A phenylalanine ends the chain of the target, a histidine kinase (possibly a single domain) from unclassified Deltaproteobacteria, and lies within the site addressed by a 92-residue helical minibinder. All structures and outcomes here are computed predictions, not experimental findings.

Target: MVDSLDVIIVDDDPVVCNVIAMMIKLFYSWGQVYTFTKAEEAVSFCRKRKSSLAIFVLDVFLEEETGFGFLEAIVDRYPLAYQDTIIVTGNVSEDVINMCVASNITYLIEKPIRPYTLQMAVRAIVAKYIKFAKKILQDPVLAKSIDAF

Starting binder: GDEEAKKLADAMIKAVKKWFPGDPEAVEIGTKVVKDFVKKKKKKNGGNMKLTEKDVYLAAYMFYLKVKGRKNYLIPLIAFYLALLEAYDLLN

Computed backbone of the complex, before any changes:
């Protein structure tokens, strides 16, 4: 049974991938961290995974598409992909900002990446999942309804 | 009636399969939970099979009871909850 919330990093620079992965692995315990330098390989991997939940860390500008194009390719399998995405880019522009706003992407980080900025974004996404679980598990009315059901 | 309960179960199971696309164990557990939930709902509500928000939480809690004690059980619990929420949105 799936028991992890994995982090999937896509950036065509392998050094950037390794740095991001290292920063995340220092604090992250909810799953594995995967890196891809080719968007096509990341799409294939995402479509073969057993889970429909993941955190995405994406460069906007990839060799043959954008990070937004990557999200469009997987959103049928990952319905929460856009809200669970952190955009990381060295080229912040009004066009990039407008695309994030239009896509409901909240987390945009400019390179060079500050470790605590990345950590806070990842933790905010995890905190959303923790709130879902708490609502299910800590409602005393729900517990009484199960007994009566 | 029986046809309405089957339609509800089929819709919920379809969503479970979508949210666990390569996880036959999670699909098996989730399917059993859906079938048990639908059976109990049919008995209790005078045959009213309209899925409510409270029903989503009840079924999610029934899934929790089957997976509590597993490592990182919160992940499949959340995925199951989201699957049922999708079924709720489609049916309402």
């Amino acid at each position: 049974m799936v028991d992890s919330l994995d982090v999937i990093i896509v950036d065509d620079d392998p050094v950037v991938c390794n740095v991001i992965a290292m920063m995340i692995k220092l604090f992250y315990s909810w799953g594995q961290v995967y890196t891809f330098t080719k968007a096509e390989e990341a799409v294939s991997f995402c479509r073969k995974r057993k889970s429909s939940l993941a955190i995405f860390v994406l460069d906007v500008f990839l060799e043959e598409e954008t990070g937004f194009g990557f999200l469009e390719a997987i959103v049928d399998r990952y319905p929460l992909a856009y809200q669970d995405t952190i955009i990381v880019t060295g080229n912040v522009s009004e066009d990039v900002i407008n695309m994030c706003v239009a896509s409901n992407i909240t987390y945009l980080i400019e390179k060079p990446i500050r470790p605590y900025t990345l950590q806070m974004a990842v933790r905010a996404i995890v905190a959303k999942y923790i709130k879902f679980a708490k609502k299910i598990l800590q409602d005393p009315v729900l517990a009484k309804s199960i007994d009566a059901f | 009636g029986d046809e309405e309960a089957k339609k509800l179960a089929d819709a919920m199971i379809k969503a479970v399969k979508k949210w666990f696309p390569g996880d036959p164990e999670a699909v098996e557990i989730g399917t059993k939970v859906v079938k048990d939930f639908v059976k109990k709902k049919k008995k209790k509500n005078g045959g009213n099979m309209k899925l409510t928000e409270k029903d989503v939480y009840l079924a999610a809690y029934m899934f929790y009871l089957k997976v509590k004690g597993r490592k990182n059980y919160l992940i499949p619990l959340i995925a199951f909850y989201l699957a049922l929420l999708e079924a709720y949105d489609l049916l309402n």

Each variant makes changes to the parent sequence, the best binder so far, and is compared with it.

## Variant 1: M62F and I78L

The binder's Met62 (helix 3) touches target Phe149, and its Ile78 (helix 4) touches target Tyr129, Phe132 and Ala133. The changes leave a much weaker predicted binder. Phe62 adds target Ile146, but Leu78 loses Ala133, and the binder's Ala60 and Leu77 come away from target Ile136. The reshaped side chains may unseat the helices.

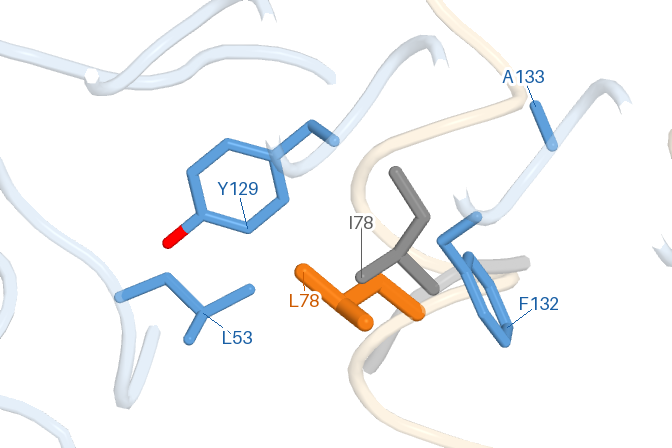
I78L near target Tyr129, Phe132 and Ala133, with the old side chain gray, the new one orange and target residues blue. In every panel, a dashed line is a polar contact in that particular model; the text goes by what most predictions agree on, which may be fewer bonds.

## Variant 2: D23Y and K41V

The binder's loop residue Asp23 touches target Met1 and hydrogen-bonds to the Val2 backbone, while its Lys41 (helix 2) grazes target Phe149. The changes are predicted to yield a far looser binder. The complex cannot be placed reliably, so no contacts explain the result.

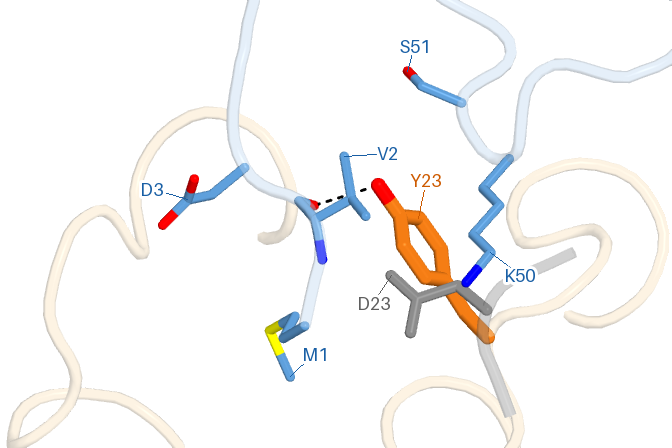
D23Y with target Met1, Val2, Asp3, Lys50 and Ser51.

## Variant 3: L58K and Y61R

In binder helix 3, Leu58 and Tyr61 together cover target Ile136, Leu142, Ser145, Ile146 and Phe149. The predicted binding call is essentially no change, and the parent sequence stays. Lys58 keeps only Leu142, while Arg61 touches Ile146 and hydrogen-bonds to the target's Leu137 backbone, perhaps offsetting the lost nonpolar contact.

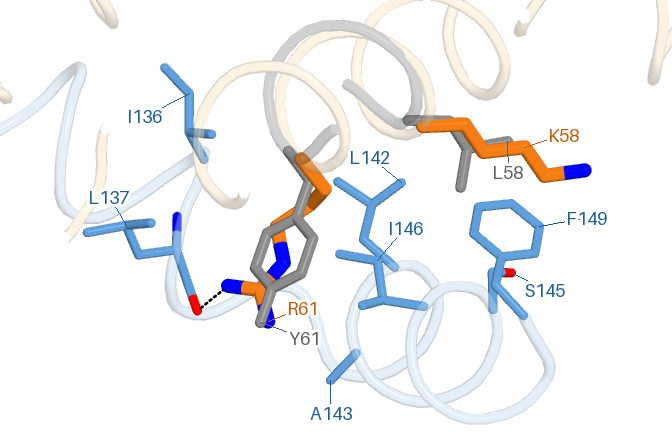
L58K and Y61R near target Leu137, Leu142 and Ile146.

## Variant 4: F37W and L65A

The binder's Phe37 (helix 2) rests against target Phe149, and its Leu65 (helix 3) brushes target Ile146. The changes leave a weaker predicted binder. Trp37 still meets Phe149, but Ala65 makes no lasting contact, and the binder's Tyr61 and Met62 lose target Leu142 and Phe149, respectively. A larger ring or a new cavity could disturb helix 3.

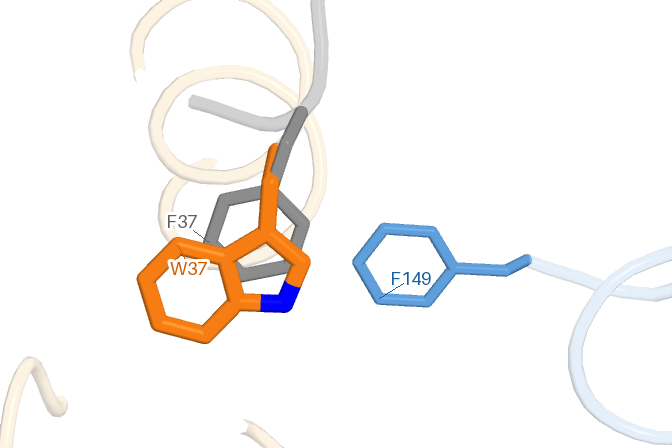
F37W beside target Phe149.

## Variant 5: K54R and Y57E

In binder helix 3, Lys54 hydrogen-bonds to target Ser145, and Tyr57 lies against target Lys135 and Leu142. The changes yield a tighter predicted binder and are carried forward. Arg54 forms a salt bridge with target Asp139 and touches Leu142. Glu57 contacts target Lys135, Ile136 and Leu142, though it also sits near the like-charged Asp139. The pair plausibly complements this patch of mixed charge.

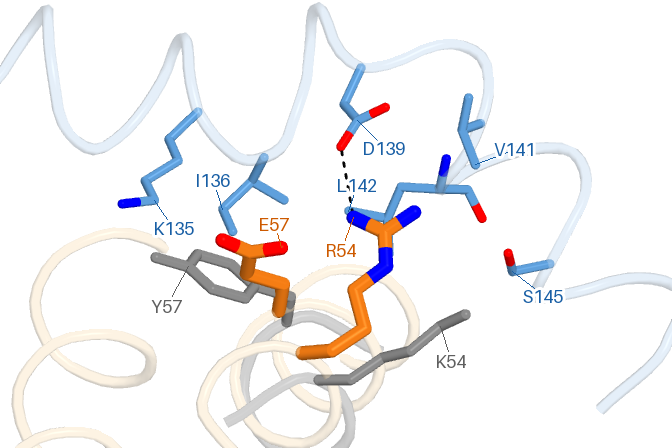
K54R and Y57E near target Lys135, Asp139 and Leu142.

## Variant 6: K40R and P76N

The binder's Lys40 (helix 2) touches target Phe149, and its Pro76 (helix 4) touches target Met1. The predicted call is a gain, and both changes enter the parent sequence. Arg40 adds a hydrogen bond to the Phe149 backbone. Asn76 hydrogen-bonds to target Val2 and Asp3, and the binder's Tyr73 and Leu74 backbones also engage Asp3. Replacing proline frees a backbone NH, which may help, though either change could be responsible.

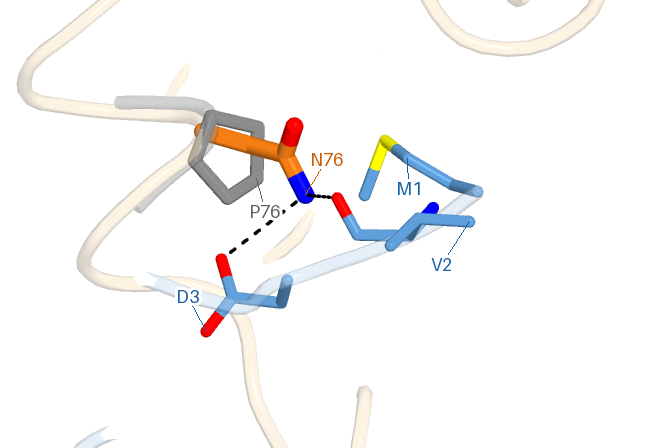
P76N with target Met1, Val2 and Asp3.

## Variant 7: A26M and N72G

The binder's Ala26 (helix 2) contacts target Met1, and its loop residue Asn72 contacts target Asp3. The changes leave a binder predicted to be about as good, and neither is kept. Met26 finds no steady partner, Gly72 only skims the target, and several contacts with Met1 vanish. New contacts from binder Ile75 to target Leu53 and binder Leu77 to target Ile136 may compensate.

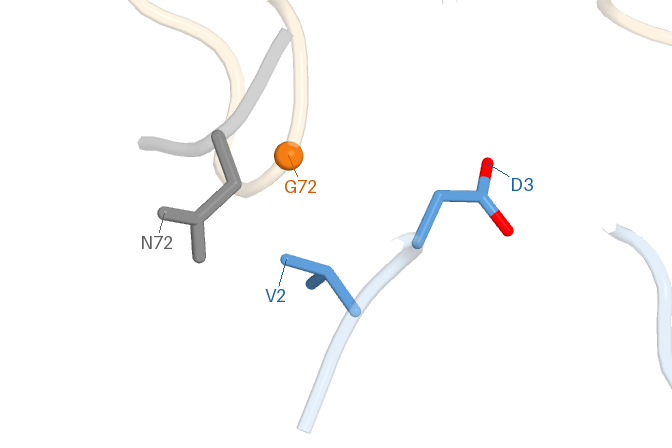
N72G near target Val2 and Asp3, with the old binder laid onto the new pose.

## Variant 8: E53L and N72G

The binder's Glu53 (helix 3) has no lasting target contact, and its Asn72 touches target Asp3. The changes yield a looser predicted binder. Leu53 of the binder also stays clear of the target, and the backbone of binder residues 73 to 75 loses its hydrogen bonds to Asp3. Since N72G was tolerated alongside A26M, E53L or the combination is the likelier cause.

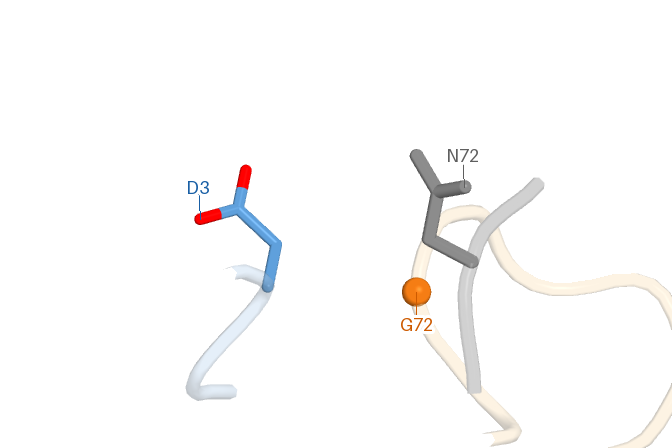
N72G beside target Asp3.

## Variant 9: V27A and L84M

Neither Val27 (binder helix 2) nor Leu84 (binder helix 4) steadily touches the target. The predicted call is a gain, and both changes are carried forward. The new residues also stay off the interface, but the binder's Lys18, Met62 and Ile75 pick up target Pro79, Ile146 and Leu53, respectively. Some contacts with target Met1 and Ile146 lapse. Any benefit seems indirect, perhaps through how the helices settle together.

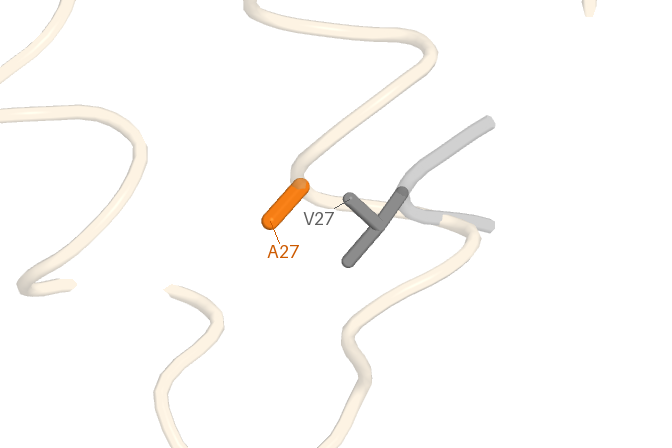
V27A, with no target residue close enough to be drawn.

## Variant 10: P21K and E57F

The binder's loop residue Pro21 touches target Arg77. Its Glu57 now forms a salt bridge with target Lys135 and contacts Ile136 and Leu142. The changes leave a much weaker predicted binder. Lys21 gains a salt bridge with target Asp76, but Phe57 gives up both the Lys135 charge pairing and Ile136. Losing that pairing, or proline's rigidity, may outweigh the new bridge.

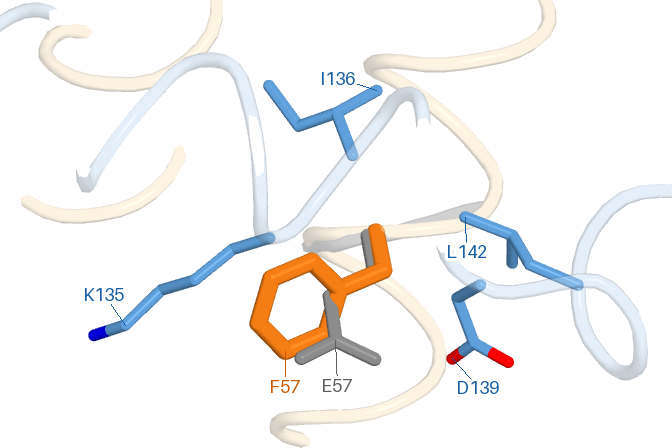
E57F among target Lys135, Ile136, Asp139 and Leu142.

## Variant 11: F37W and L74I

The binder's Phe37 meets target Phe149, and its Leu74 (helix 4) meets target Val2 and Ala133. The changes are predicted to yield a looser binder. Trp37 retains Phe149, but Ile74 only grazes target Asp3 and Ala133, and the binder's Ile75 leaves target Leu53. Branching nearer the backbone may fit poorly here, although F37W is shared with variant 4 and is also suspect.

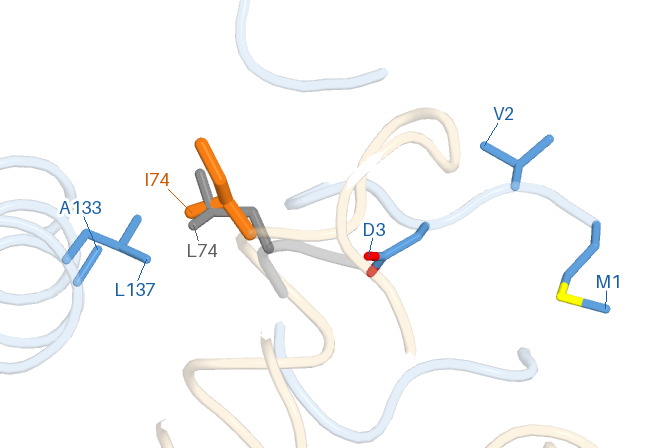
L74I near target Val2, Asp3 and Ala133.

## Variant 12: D23N and L82I

The binder's Asp23 now lies against target Lys50, and its Leu82 (helix 4) against target Phe132. The predicted call is no appreciable change, so the parent sequence stands. Asn23 keeps Lys50, and Ile82 keeps Phe132 while adding target Tyr129. Both positions seem to accept similarly sized replacements, and the charge at 23 appears dispensable.

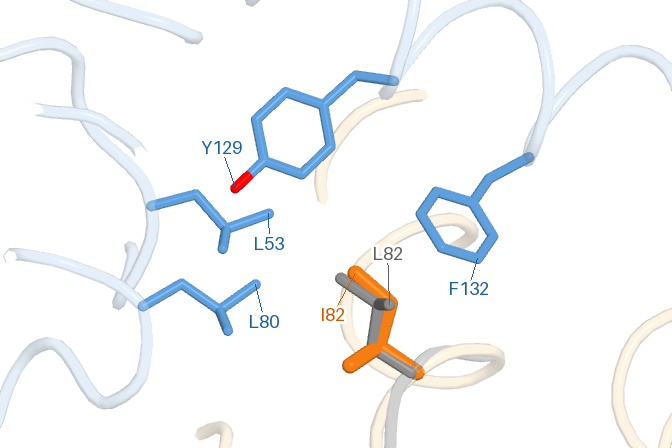
L82I near target Tyr129 and Phe132.

## Variant 13: D23W and L82W

The same binder residues, Asp23 beside target Lys50 and Leu82 beside target Phe132, become tryptophans. This leaves a far weaker predicted binder. Trp23 adds target Ser51 and Trp82 adds target Leu80, but the binder's Ile78 loses target Ala133. Bulk probably hurts at one or both sites; variant 2 also placed a large ring at 23.

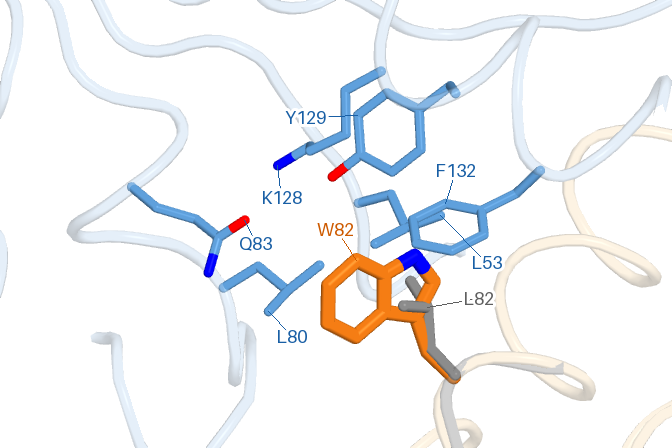
L82W near target Leu80, Tyr129 and Phe132.

## Variant 14: R40E and E57I

The binder's Arg40 hydrogen-bonds to the backbone of target Phe149, and its Glu57 pairs with target Lys135. The changes yield a looser predicted binder. Glu40 loses touch with the target, possibly repelled by its terminal carboxylate, and the binder's Phe37 and Lys44 also release that end of the chain. Ile57 touches target Lys135 and Leu142 but, like phenylalanine, cannot form a salt bridge.

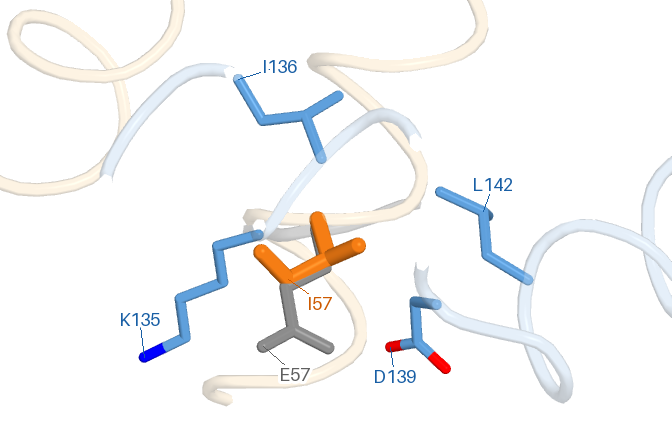
E57I among target Lys135, Ile136, Asp139 and Leu142.

## Variant 15: W19F and V56A

The binder's Trp19 (helix 1) touches target Pro79 and Leu80 and bonds through its backbone to target Ser52. Its Val56 (helix 3) has no steady target contact. The predicted call is little or no change, and neither is kept. Phe19 retains Ser52 and Pro79, while Ala56 stays off the interface. The binder's Leu82 now reaches target Leu53 and Leu80, perhaps making up for the smaller ring.

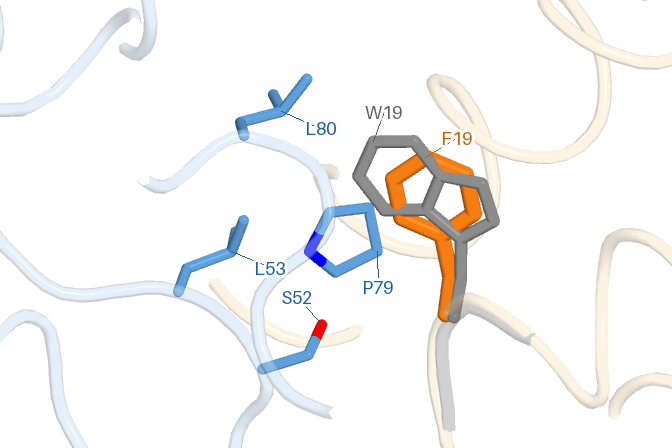
W19F near target Ser52, Pro79 and Leu80.

## The resulting design

Variant 9 is the best overall, carrying V27A, K40R, K54R, Y57E, P76N and L84M. It is predicted to bind far better than the starting binder, with a confidently modelled interface.

Final binder: GDEEAKKLADAMIKAVKKWFPGDPEAAEIGTKVVKDFVKRKKKKNGGNMKLTERDVELAAYMFYLKVKGRKNYLINLIAFYLAMLEAYDLLN

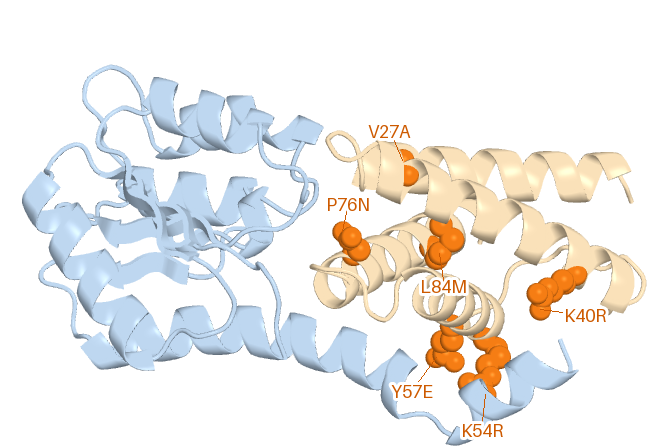
The final complex, with the target pale blue, the binder pale orange and side chains that differ from the start as orange spheres.

## What the target wants

The predictions favor a largely nonpolar face on binder helices 3 and 4. Leu58, Tyr61, Met62 and Tyr64 cover the target from Ile136 to Phe149, although long basic residues are tolerated together at 58 and 61. The binder's Leu74, Ile75, Leu77, Ile78, Tyr81 and Leu82 meet target Leu53, Tyr129, Phe132, Ala133 and Ile136, and an aromatic at binder position 19 rests on target Pro79.

At the rim, they favor binder Arg54 opposite target Asp139, binder Glu57 opposite target Lys135, and binder Arg40 with Phe37 at target Phe149. Binder Asn76, Ala27 and Met84 accompany predicted gains but make no steady contact in the final model.

Because the changes come in pairs, individual blame is uncertain. The predictions nonetheless argue against large rings at binder positions 23 and 82, tryptophan at 37, an acid at 40, nonpolar replacements for Glu57, and swapping leucine and isoleucine at 74 or 78.